# A nanobody against a 4'-phosphopantetheinyl transferase domain

The surface covered by this nanobody (VHH) consisted mostly of loops, bordered by strands and a short stretch of helix. It belonged to a 4'-phosphopantetheinyl transferase domain-containing protein from unclassified Flavobacteriales. All structures and binding effects described here were inferred by computation, and none was observed experimentally.

Target sequence: MPILQKKNNSVHQQIGVWHILESIDDLINLLKIKGFDVNNLLETKNELRLKQWLAVRLLLLEFYPNETINYDKFGKPFLANGVEISVSHANEYAAITLNTEKKCGIDIEKISTKVEKIKHKFLNEKELALANSFEKLTAFWCAKEALYKLYGEKELIFNEQLLLEPLNESLIKGTIKHGDKAEEHNLVVEKIDDFLLVYTI

Starting nanobody: QVKLQESGGGLVQPGGSLRLSCASSVPFSSIAVMGWYRQAPGKQRELVAGINPNGMIEYADSVKGRFTISRDDAKNTVFLQMNSLTTEDTAVYYCNAHLGVNKKPKDYWGQGTQVTVSS

Modelled complex:
Amino acid sequence: MPILQKKNNSVHQQIGVWHILESIDDLINLLKIKGFDVNNLLETKNELRLKQWLAVRLLLLEFYPNETINYDKFGKPFLANGVEISVSHANEYAAITLNTEKKCGIDIEKISTKVEKIKHKFLNEKELALANSFEKLTAFWCAKEALYKLYGEKELIFNEQLLLEPLNESLIKGTIKHGDKAEEHNLVVEKIDDFLLVYTI
Amino acid sequence: QVKLQESGGGLVQPGGSLRLSCASSVPFSSIAVMGWYRQAPGKQRELVAGINPNGMIEYADSVKGRFTISRDDAKNTVFLQMNSLTTEDTAVYYCNAHLGVNKKPKDYWGQGTQVTVSS
Repeated sequence: MPILQKKNNSVHQQIGVWHILESIDDLINLLKIKGFDVNNLLETKNELRLKQWLAVRLLLLEFYPNETINYDKFGKPFLANGVEISVSHANEYAAITLNTEKKCGIDIEKISTKVEKIKHKFLNEKELALANSFEKLTAFWCAKEALYKLYGEKELIFNEQLLLEPLNESLIKGTIKHGDKAEEHNLVVEKIDDFLLVYTI
Repeated sequence: QVKLQESGGGLVQPGGSLRLSCASSVPFSSIAVMGWYRQAPGKQRELVAGINPNGMIEYADSVKGRFTISRDDAKNTVFLQMNSLTTEDTAVYYCNAHLGVNKKPKDYWGQGTQVTVSS
């Protein structure tokens, strides 16, 4: 199925996940049917990147059929209707979260050894001791990426300014530290095949 | 500018019913969440019910099973059916249009309609 998840966590938050099985032409045709202006496609030679780009727009239109994705000066996506949006994609998956009440972040990643090589750059000592598997390590990476996207500005030091406290197997308390300020955000961890989906609530 | 007009408040006996209406000056496609709030004397304004464009509905625990929020998109109107009313439901009820966290203003409010439950 092209749409893997389409859910409302509350009146304020939606989550969408697209499992990309379609050809580029099929995805473009789906967008045409929904009224998308296909003269504004991403110019890229990367076929997978284009499929991911198209799937994100399809997901958005499932929730807000008259919206388009814009980007601010930091590259953070935004919508004209004032709803917060965060997007992520990995391999054959695209994901979005939408929130009418507060900032949000989402990240999807394949569970892999890739994060092992960089774990000391994004985790502090407490977090390193807790991340005792590739799955947990990948979950912590996704959680920090989601927090970074929620923050939406540059120059956060992951192992110093993004702090994680796992509450259980599917829930992480995250803290964004900037100057004397600290923001707390809970994150949900979901497993989809060999991928992790992590989003703020 | 969003203008919200509530109606349907009044005096009712305990166990009775009322139906509130809120007409919006703009289509619901322009509004992220429509809601009803209430404020009793000396208390803070509290959420009663909310509805989003995808049909997701939330209720305060105190009204679940007794109140029903609904909408008529063609008339740009949201409703609150209030059944099995008690004196604890006595308050001014406000309609809210939440446009989104990044809008200025992010919320519009009606002027309120009084609901009084008294024997």

Residues are numbered sequentially along each chain, not by an antibody scheme, and belong to the binder unless marked as the target's. Each design was made from the reference, the best sequence up to that point, and its swaps were carried forward only if it became the new reference. The first reference was the starting nanobody, which had no reliable modelled position on the target.

## 1. H98L

H98L replaced a polar CDR3 ring, with no assignable contacts, by an aliphatic side chain. The swap was a predicted loss for binding. The variant could not be placed reliably either, so contacts offered no explanation.

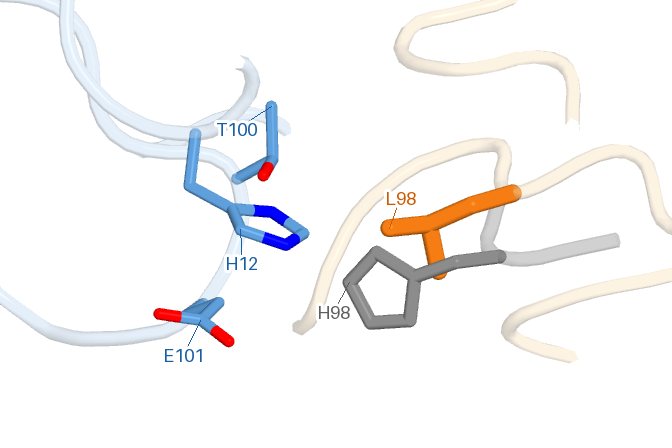
H98L near target H12, T100 and E101, with the old side chain gray, the new one orange and target residues blue. In every panel, a dashed line is a polar contact in that particular model; a bond that most other predictions lack is treated as absent in the text.

## 2. K103G

K103G removed a long, positively charged CDR3 side chain whose partners were unknown. With this swap, the binder was predicted to hold the target less tightly. Its position stayed uncertain, leaving the cause open.

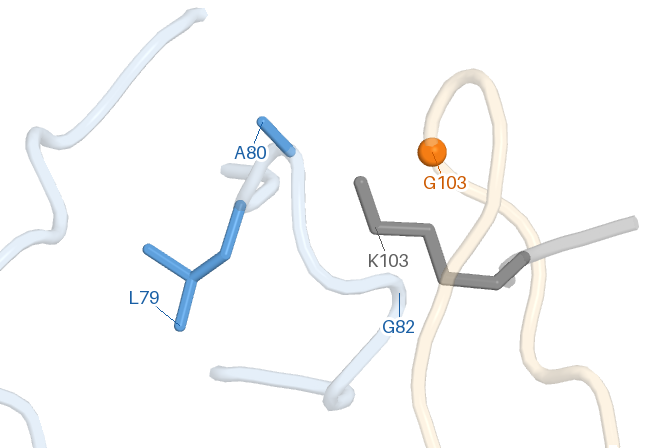
K103G near target L79, A80 and G82, with the old binder laid onto the new pose.

## 3. V33I/N54I/I57M/E58D

This design changed V33 in CDR1 and N54, I57 and E58 in CDR2, none of which had established contacts. Binding was expected to weaken once these swaps were introduced. No dependable pose emerged, and no single swap could be blamed.

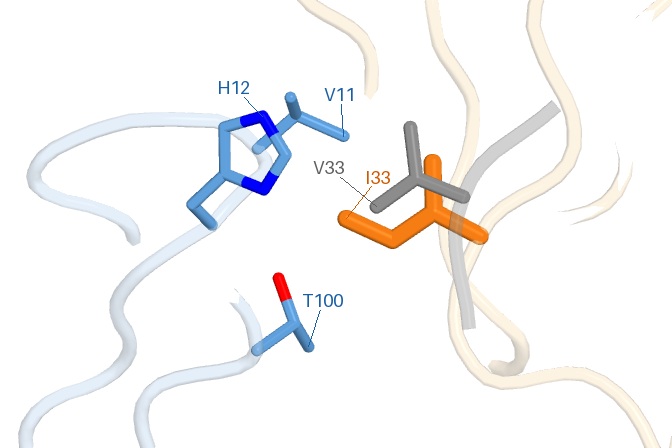
V33I beside target V11, H12 and T100.

## 4. M56F

M56F exchanged a flexible CDR2 methionine, also without known partners, for an aromatic ring. After this swap, the binder was predicted to bind far more tightly, and the design became the reference.

The nanobody now adopted a defined pose, with F56 packed against target N8, S10 and V11. A broad, rigid ring probably covered this patch better than methionine could, and at a smaller cost in conformational freedom.

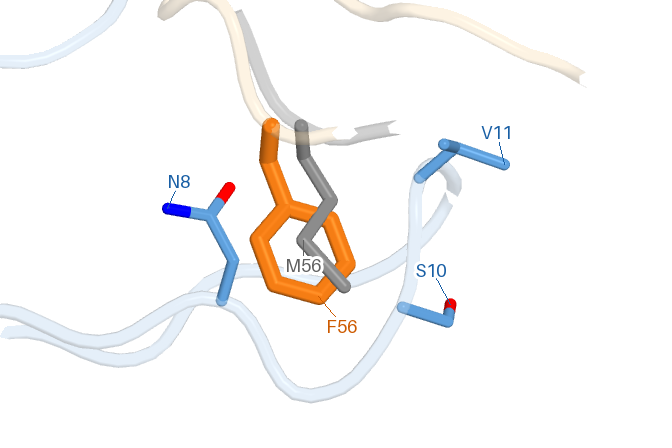
M56F beside target N8, S10 and V11.

## 5. G50W/N52I/N54Q/N102S

In CDR2, G50 grazed target V11, N52 packed against that valine and hydrogen-bonded to target N8, and N54 lightly touched target N8, Q14 and F63. In CDR3, N102 lay against target G82 and hydrogen-bonded to its backbone and to target E84.

Predicted affinity for the variant fell sharply, and the defined pose disappeared. Isoleucine cannot form side-chain hydrogen bonds, serine has less reach than asparagine, and tryptophan needs much more room than glycine. Any of these might have contributed.

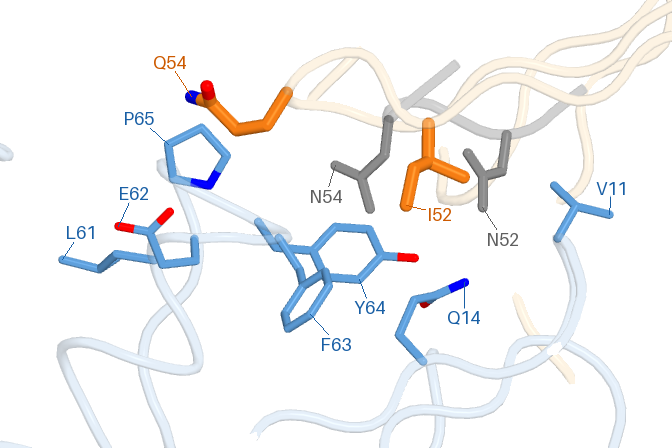
N52I/N54Q with target V11, Q14 and the stretch from L61 to P65.

## 6. V33F/N52V/V101G/N102K

V33 in CDR1 rested on target V11 and H12. V101 in CDR3 packed against target T100, E101 and K102, with a backbone-to-backbone hydrogen bond to target T100. N52 and N102 made the polar contacts just described.

Computed binding went down steeply, and the binder could no longer be placed with confidence. The swaps may have disturbed both sides of the interface, since they removed both asparagine amides, stripped away the V101 side chain and put a bulky ring at position 33.

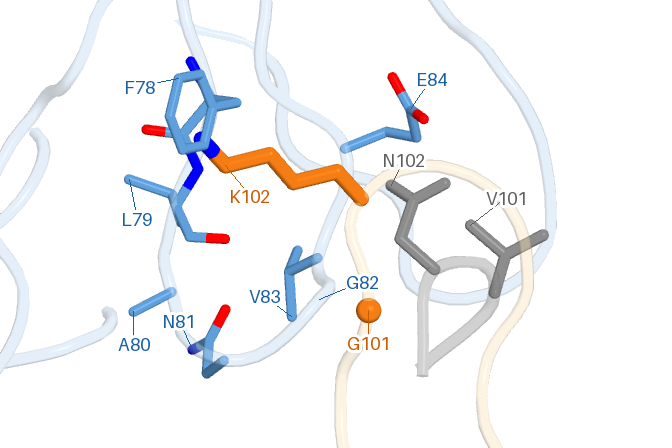
V101G/N102K near target F78 through E84, with the variant laid onto the reference pose.

## 7. N54S

N54S shortened a CDR2 residue that only brushed target N8, Q14 and F63. The swap was a predicted gain for binding, and this design became the reference.

S54 formed a hydrogen bond to target N8, while nearby N52 gained one to the backbone of target V11. The compact hydroxyl side chain probably fitted better than the amide and let the loop settle against the target.

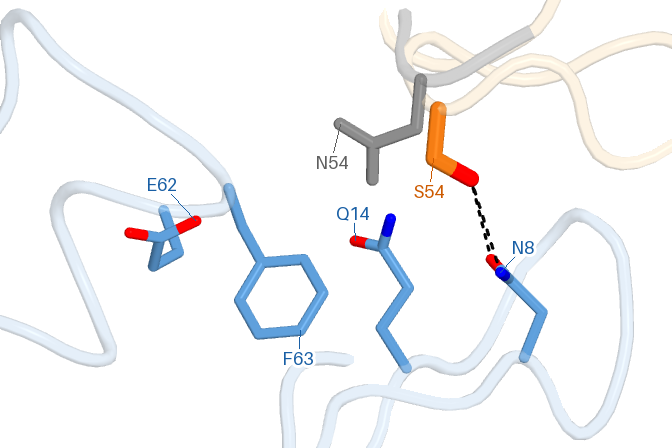
N54S beside target N8, Q14, E62 and F63.

## 8. H98R

H98 in CDR3 packed against target H12 and T100 and hydrogen-bonded to the backbone of the latter. With H98R, the binder appeared in the model to bind less tightly.

R98 still touched target H12 and formed a salt bridge with target E101, but it gave up the contacts with target T100. Elsewhere, P53 met target Y64, and G100 and V101 gained backbone hydrogen bonds with target N81 and G82, respectively, while N52 lost its bond to target V11. Exposed salt bridges often contribute little because water competes for both charges. Since leucine had also fared worse, histidine's combination of compact shape and hydrogen bonding may have mattered.

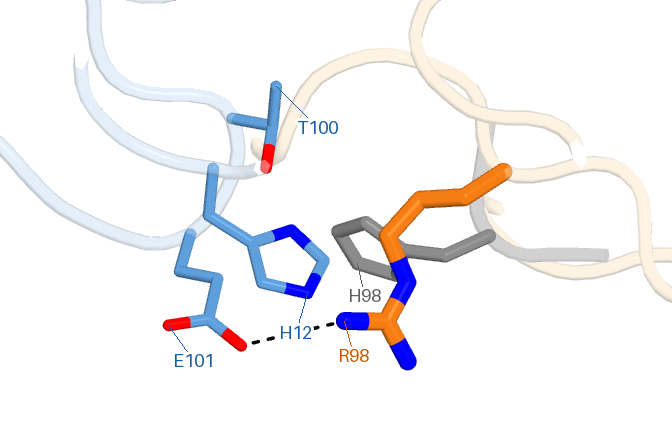
H98R beside target H12, T100 and E101.

## 9. H98R/G100S/K103G/D107A

All these swaps lay in CDR3. H98 contacted target H12 and T100, G100 grazed target T100, K103 packed against target N81, and D107 had no consistent partner.

With the swaps introduced, binding was expected to weaken greatly, and no reliable pose remained. H98R and K103G had each been unfavorable alone, the latter in the starting sequence, but their shares of this loss could not be separated.

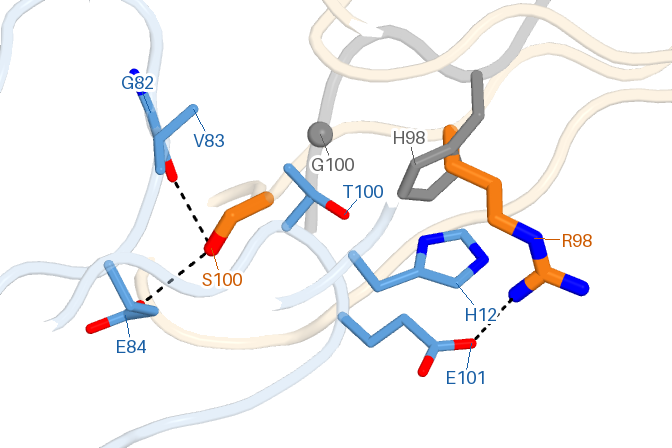
H98R/G100S with target H12, G82, V83, E84, T100 and E101.

## 10. G100S

G100S alone added a small side chain where the CDR3 glycine made only glancing contact with target T100. After the swap, the binder was predicted to bind far more loosely, and its position became uncertain.

This swap was therefore sufficient to cause a loss like that of design 9. Glycine can adopt backbone angles and fit spaces that other residues cannot, and the loop probably needed one of these properties. Sparse contacts did not mean that a position was free to vary.

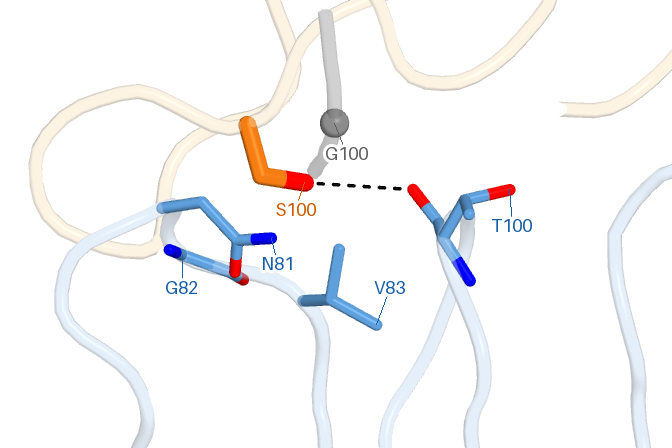
G100S beside target N81, G82, V83 and T100.

## 11. F56N/G100D/N102S/K103S

F56 in CDR2 covered target N8, S10 and V11. In CDR3, G100 skimmed target T100, N102 bonded to target G82 and E84, and K103 leaned on target N81.

Predicted affinity dropped heavily, with no trustworthy pose. Removing either the aromatic ring or the glycine might have been enough, judging from designs 4 and 10, although neither replacement was tested alone.

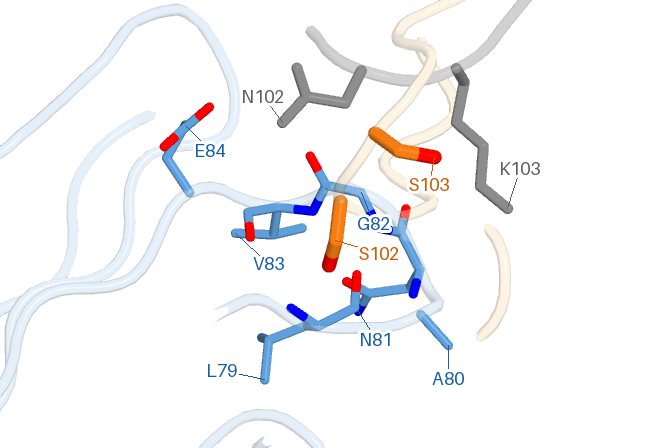
N102S/K103S near target L79 through E84, with the variant laid onto the reference pose.

## 12. G50D/N52D/I57M/L99F

In CDR2, G50 and I57 lay at the edge of target V11, while N52 packed against it and hydrogen-bonded to its backbone and to target N8. L99 in CDR3 brushed target N81.

Modelled binding went down markedly, and the pose was lost. One plausible cause was the placement of carboxylates beside a hydrophobic valine, where shedding water would be costly. Aspartate also lacks asparagine's hydrogen-bond donor, though the other swaps could have played a part.

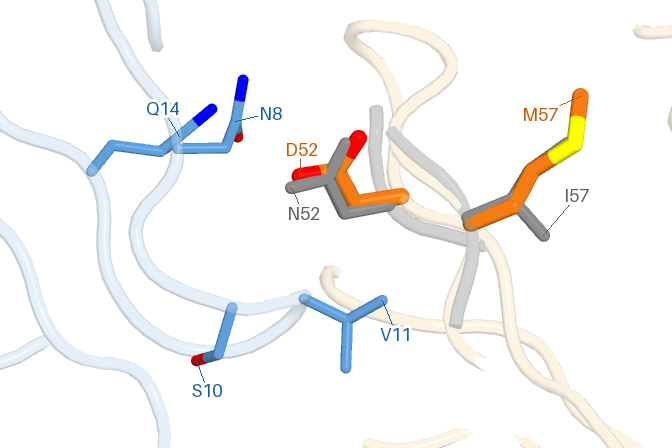
N52D/I57M near target N8, S10, V11 and Q14, with the variant laid onto the reference pose.

## 13. V33L/N52T/S54L/I57W

These swaps surrounded the same patch. V33 packed against target V11 and H12, N52 bonded to target N8 and V11, S54 bonded to target N8, and I57 grazed target V11.

Together they were a large predicted loss for binding and left no credible pose. Larger hydrophobic residues may have crowded the patch while displacing its hydrogen bonds. Every design that replaced N52 fared badly, but none replaced it alone.

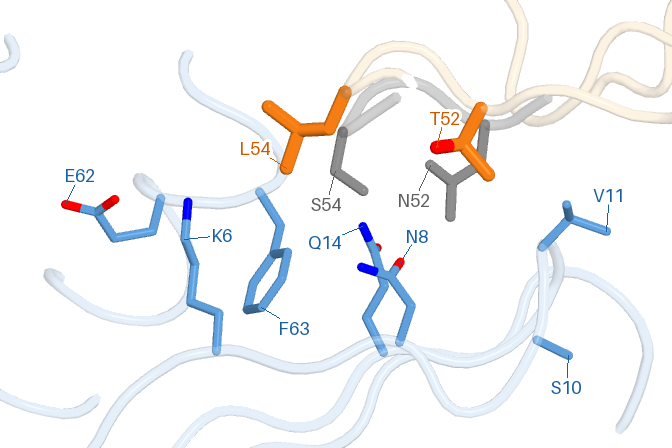
S54L/N52T near target N8, S10, V11, Q14 and F63, with the variant laid onto the reference pose.

## 14. V33H

V33H put a polar ring in place of the CDR1 valine resting on target V11 and H12. With this swap, the binder was predicted to bind much less tightly, and it had no settled position.

The site probably required a small nonpolar side chain. The designs carrying isoleucine, phenylalanine or leucine here were consistent with a size limit, although each included other swaps.

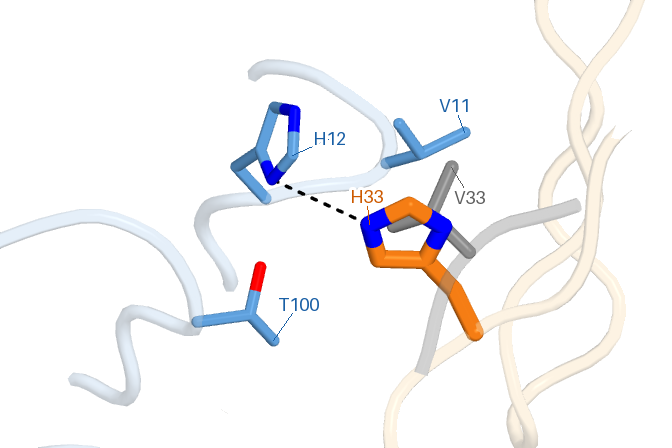
V33H beside target V11, H12 and T100.

## 15. I57P

I57P placed a backbone-constraining proline at a CDR2 position that just reached target V11. Binding was expected to stay about the same, and the reference was retained.

P57 made the same light contact. V33 gained packing against target T100 and V101 a backbone hydrogen bond with target G82, while N52 lost its bond to target V11 and H98 its packing against target H12. These shifts apparently balanced, suggesting that the isoleucine side chain contributed little.

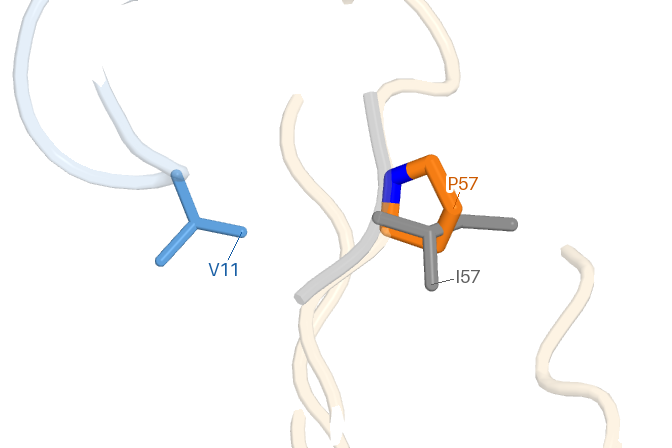
I57P beside target V11.

## 16. G50A/F56Y/I57E/P105V

In CDR2, G50 and I57 touched target V11 lightly, and F56 packed against target N8, S10 and V11. P105 in CDR3 had no lasting contact. After these swaps, the binder was predicted to bind more tightly, and the design became the reference.

A50 now packed against target V11, Y56 preserved the ring's contacts, and neither E57 nor V105 engaged the target steadily. Elsewhere, S29 met target N66, P53 met target Y64, and G100 formed a backbone-to-backbone hydrogen bond with target N81. The alanine methyl may have filled a gap unsuited to tryptophan or aspartate, but the gain could be credited only to the set.

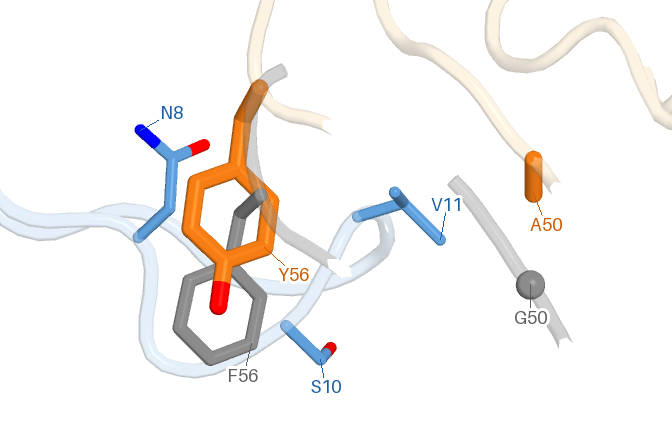
F56Y/G50A beside target N8, S10 and V11.

## 17. S29N/S30L/L99S/G100E

In CDR1, S29 packed against target N66 and S30 grazed target N81. In CDR3, L99 brushed target N81 and T100, and G100 shared a backbone hydrogen bond with target N81.

Predicted affinity went down substantially, and the pose became unreliable, so the reference stood. Loss of the glycine was the likeliest cause, given the result with serine, but it was not isolated here.

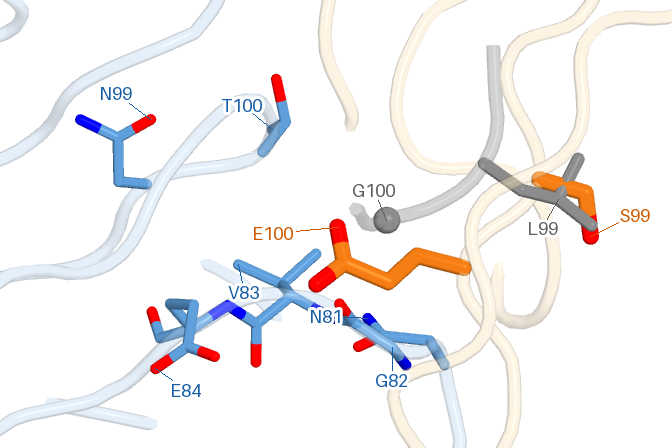
G100E/L99S near target N81 through E84, N99 and T100, with the variant laid onto the reference pose.

## The final design

Design 16 was the best overall, differing from the start by G50A/N54S/M56Y/I57E/P105V. It was predicted to bind far better than the starting nanobody, although its modelled interface was only moderately certain.

Final nanobody: QVKLQESGGGLVQPGGSLRLSCASSVPFSSIAVMGWYRQAPGKQRELVAAINPSGYEEYADSVKGRFTISRDDAKNTVFLQMNSLTTEDTAVYYCNAHLGVNKKVKDYWGQGTQVTVSS

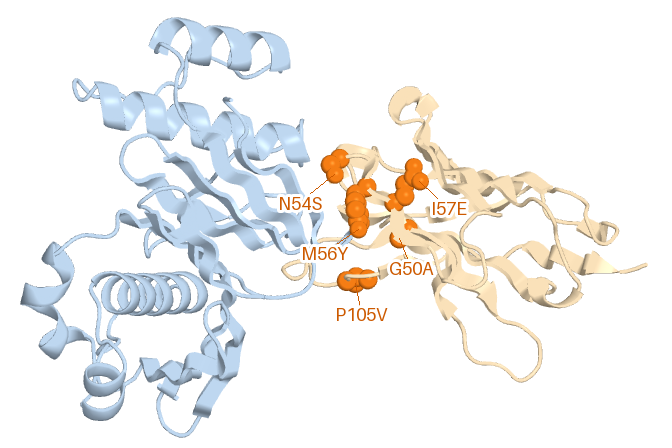
The final complex, with the target pale blue, the binder pale orange and side chains that differ from the start as orange spheres.

## What the target wants from a binder

Around target N8, S10, V11 and H12, the predictions favored an aromatic ring at position 56, supported by small nonpolar residues such as V33 and A50. N52 and E58 added packing and hydrogen bonds to the backbone of target V11. Serine was preferred to asparagine at position 54, although its bond to target N8 was not among the final contacts.

Along target A80 to E84 and T100 to K102, the predictions favored a CDR3 that could hydrogen-bond to the target's backbone. This meant histidine at 98 and glycine at 100, with V101, N102 and K103 supplying further bonds and packing. The case for keeping N52, E58, V101 and N102 rested on contacts and combined swaps, and was correspondingly less firm.

The predictions argued against any side chain at position 100, a larger or polar residue at 33, loss of the ring at 56, and trading H98 for a salt bridge. Positions 57 and 105, which made no steady contact in the final model, appeared the most open to change.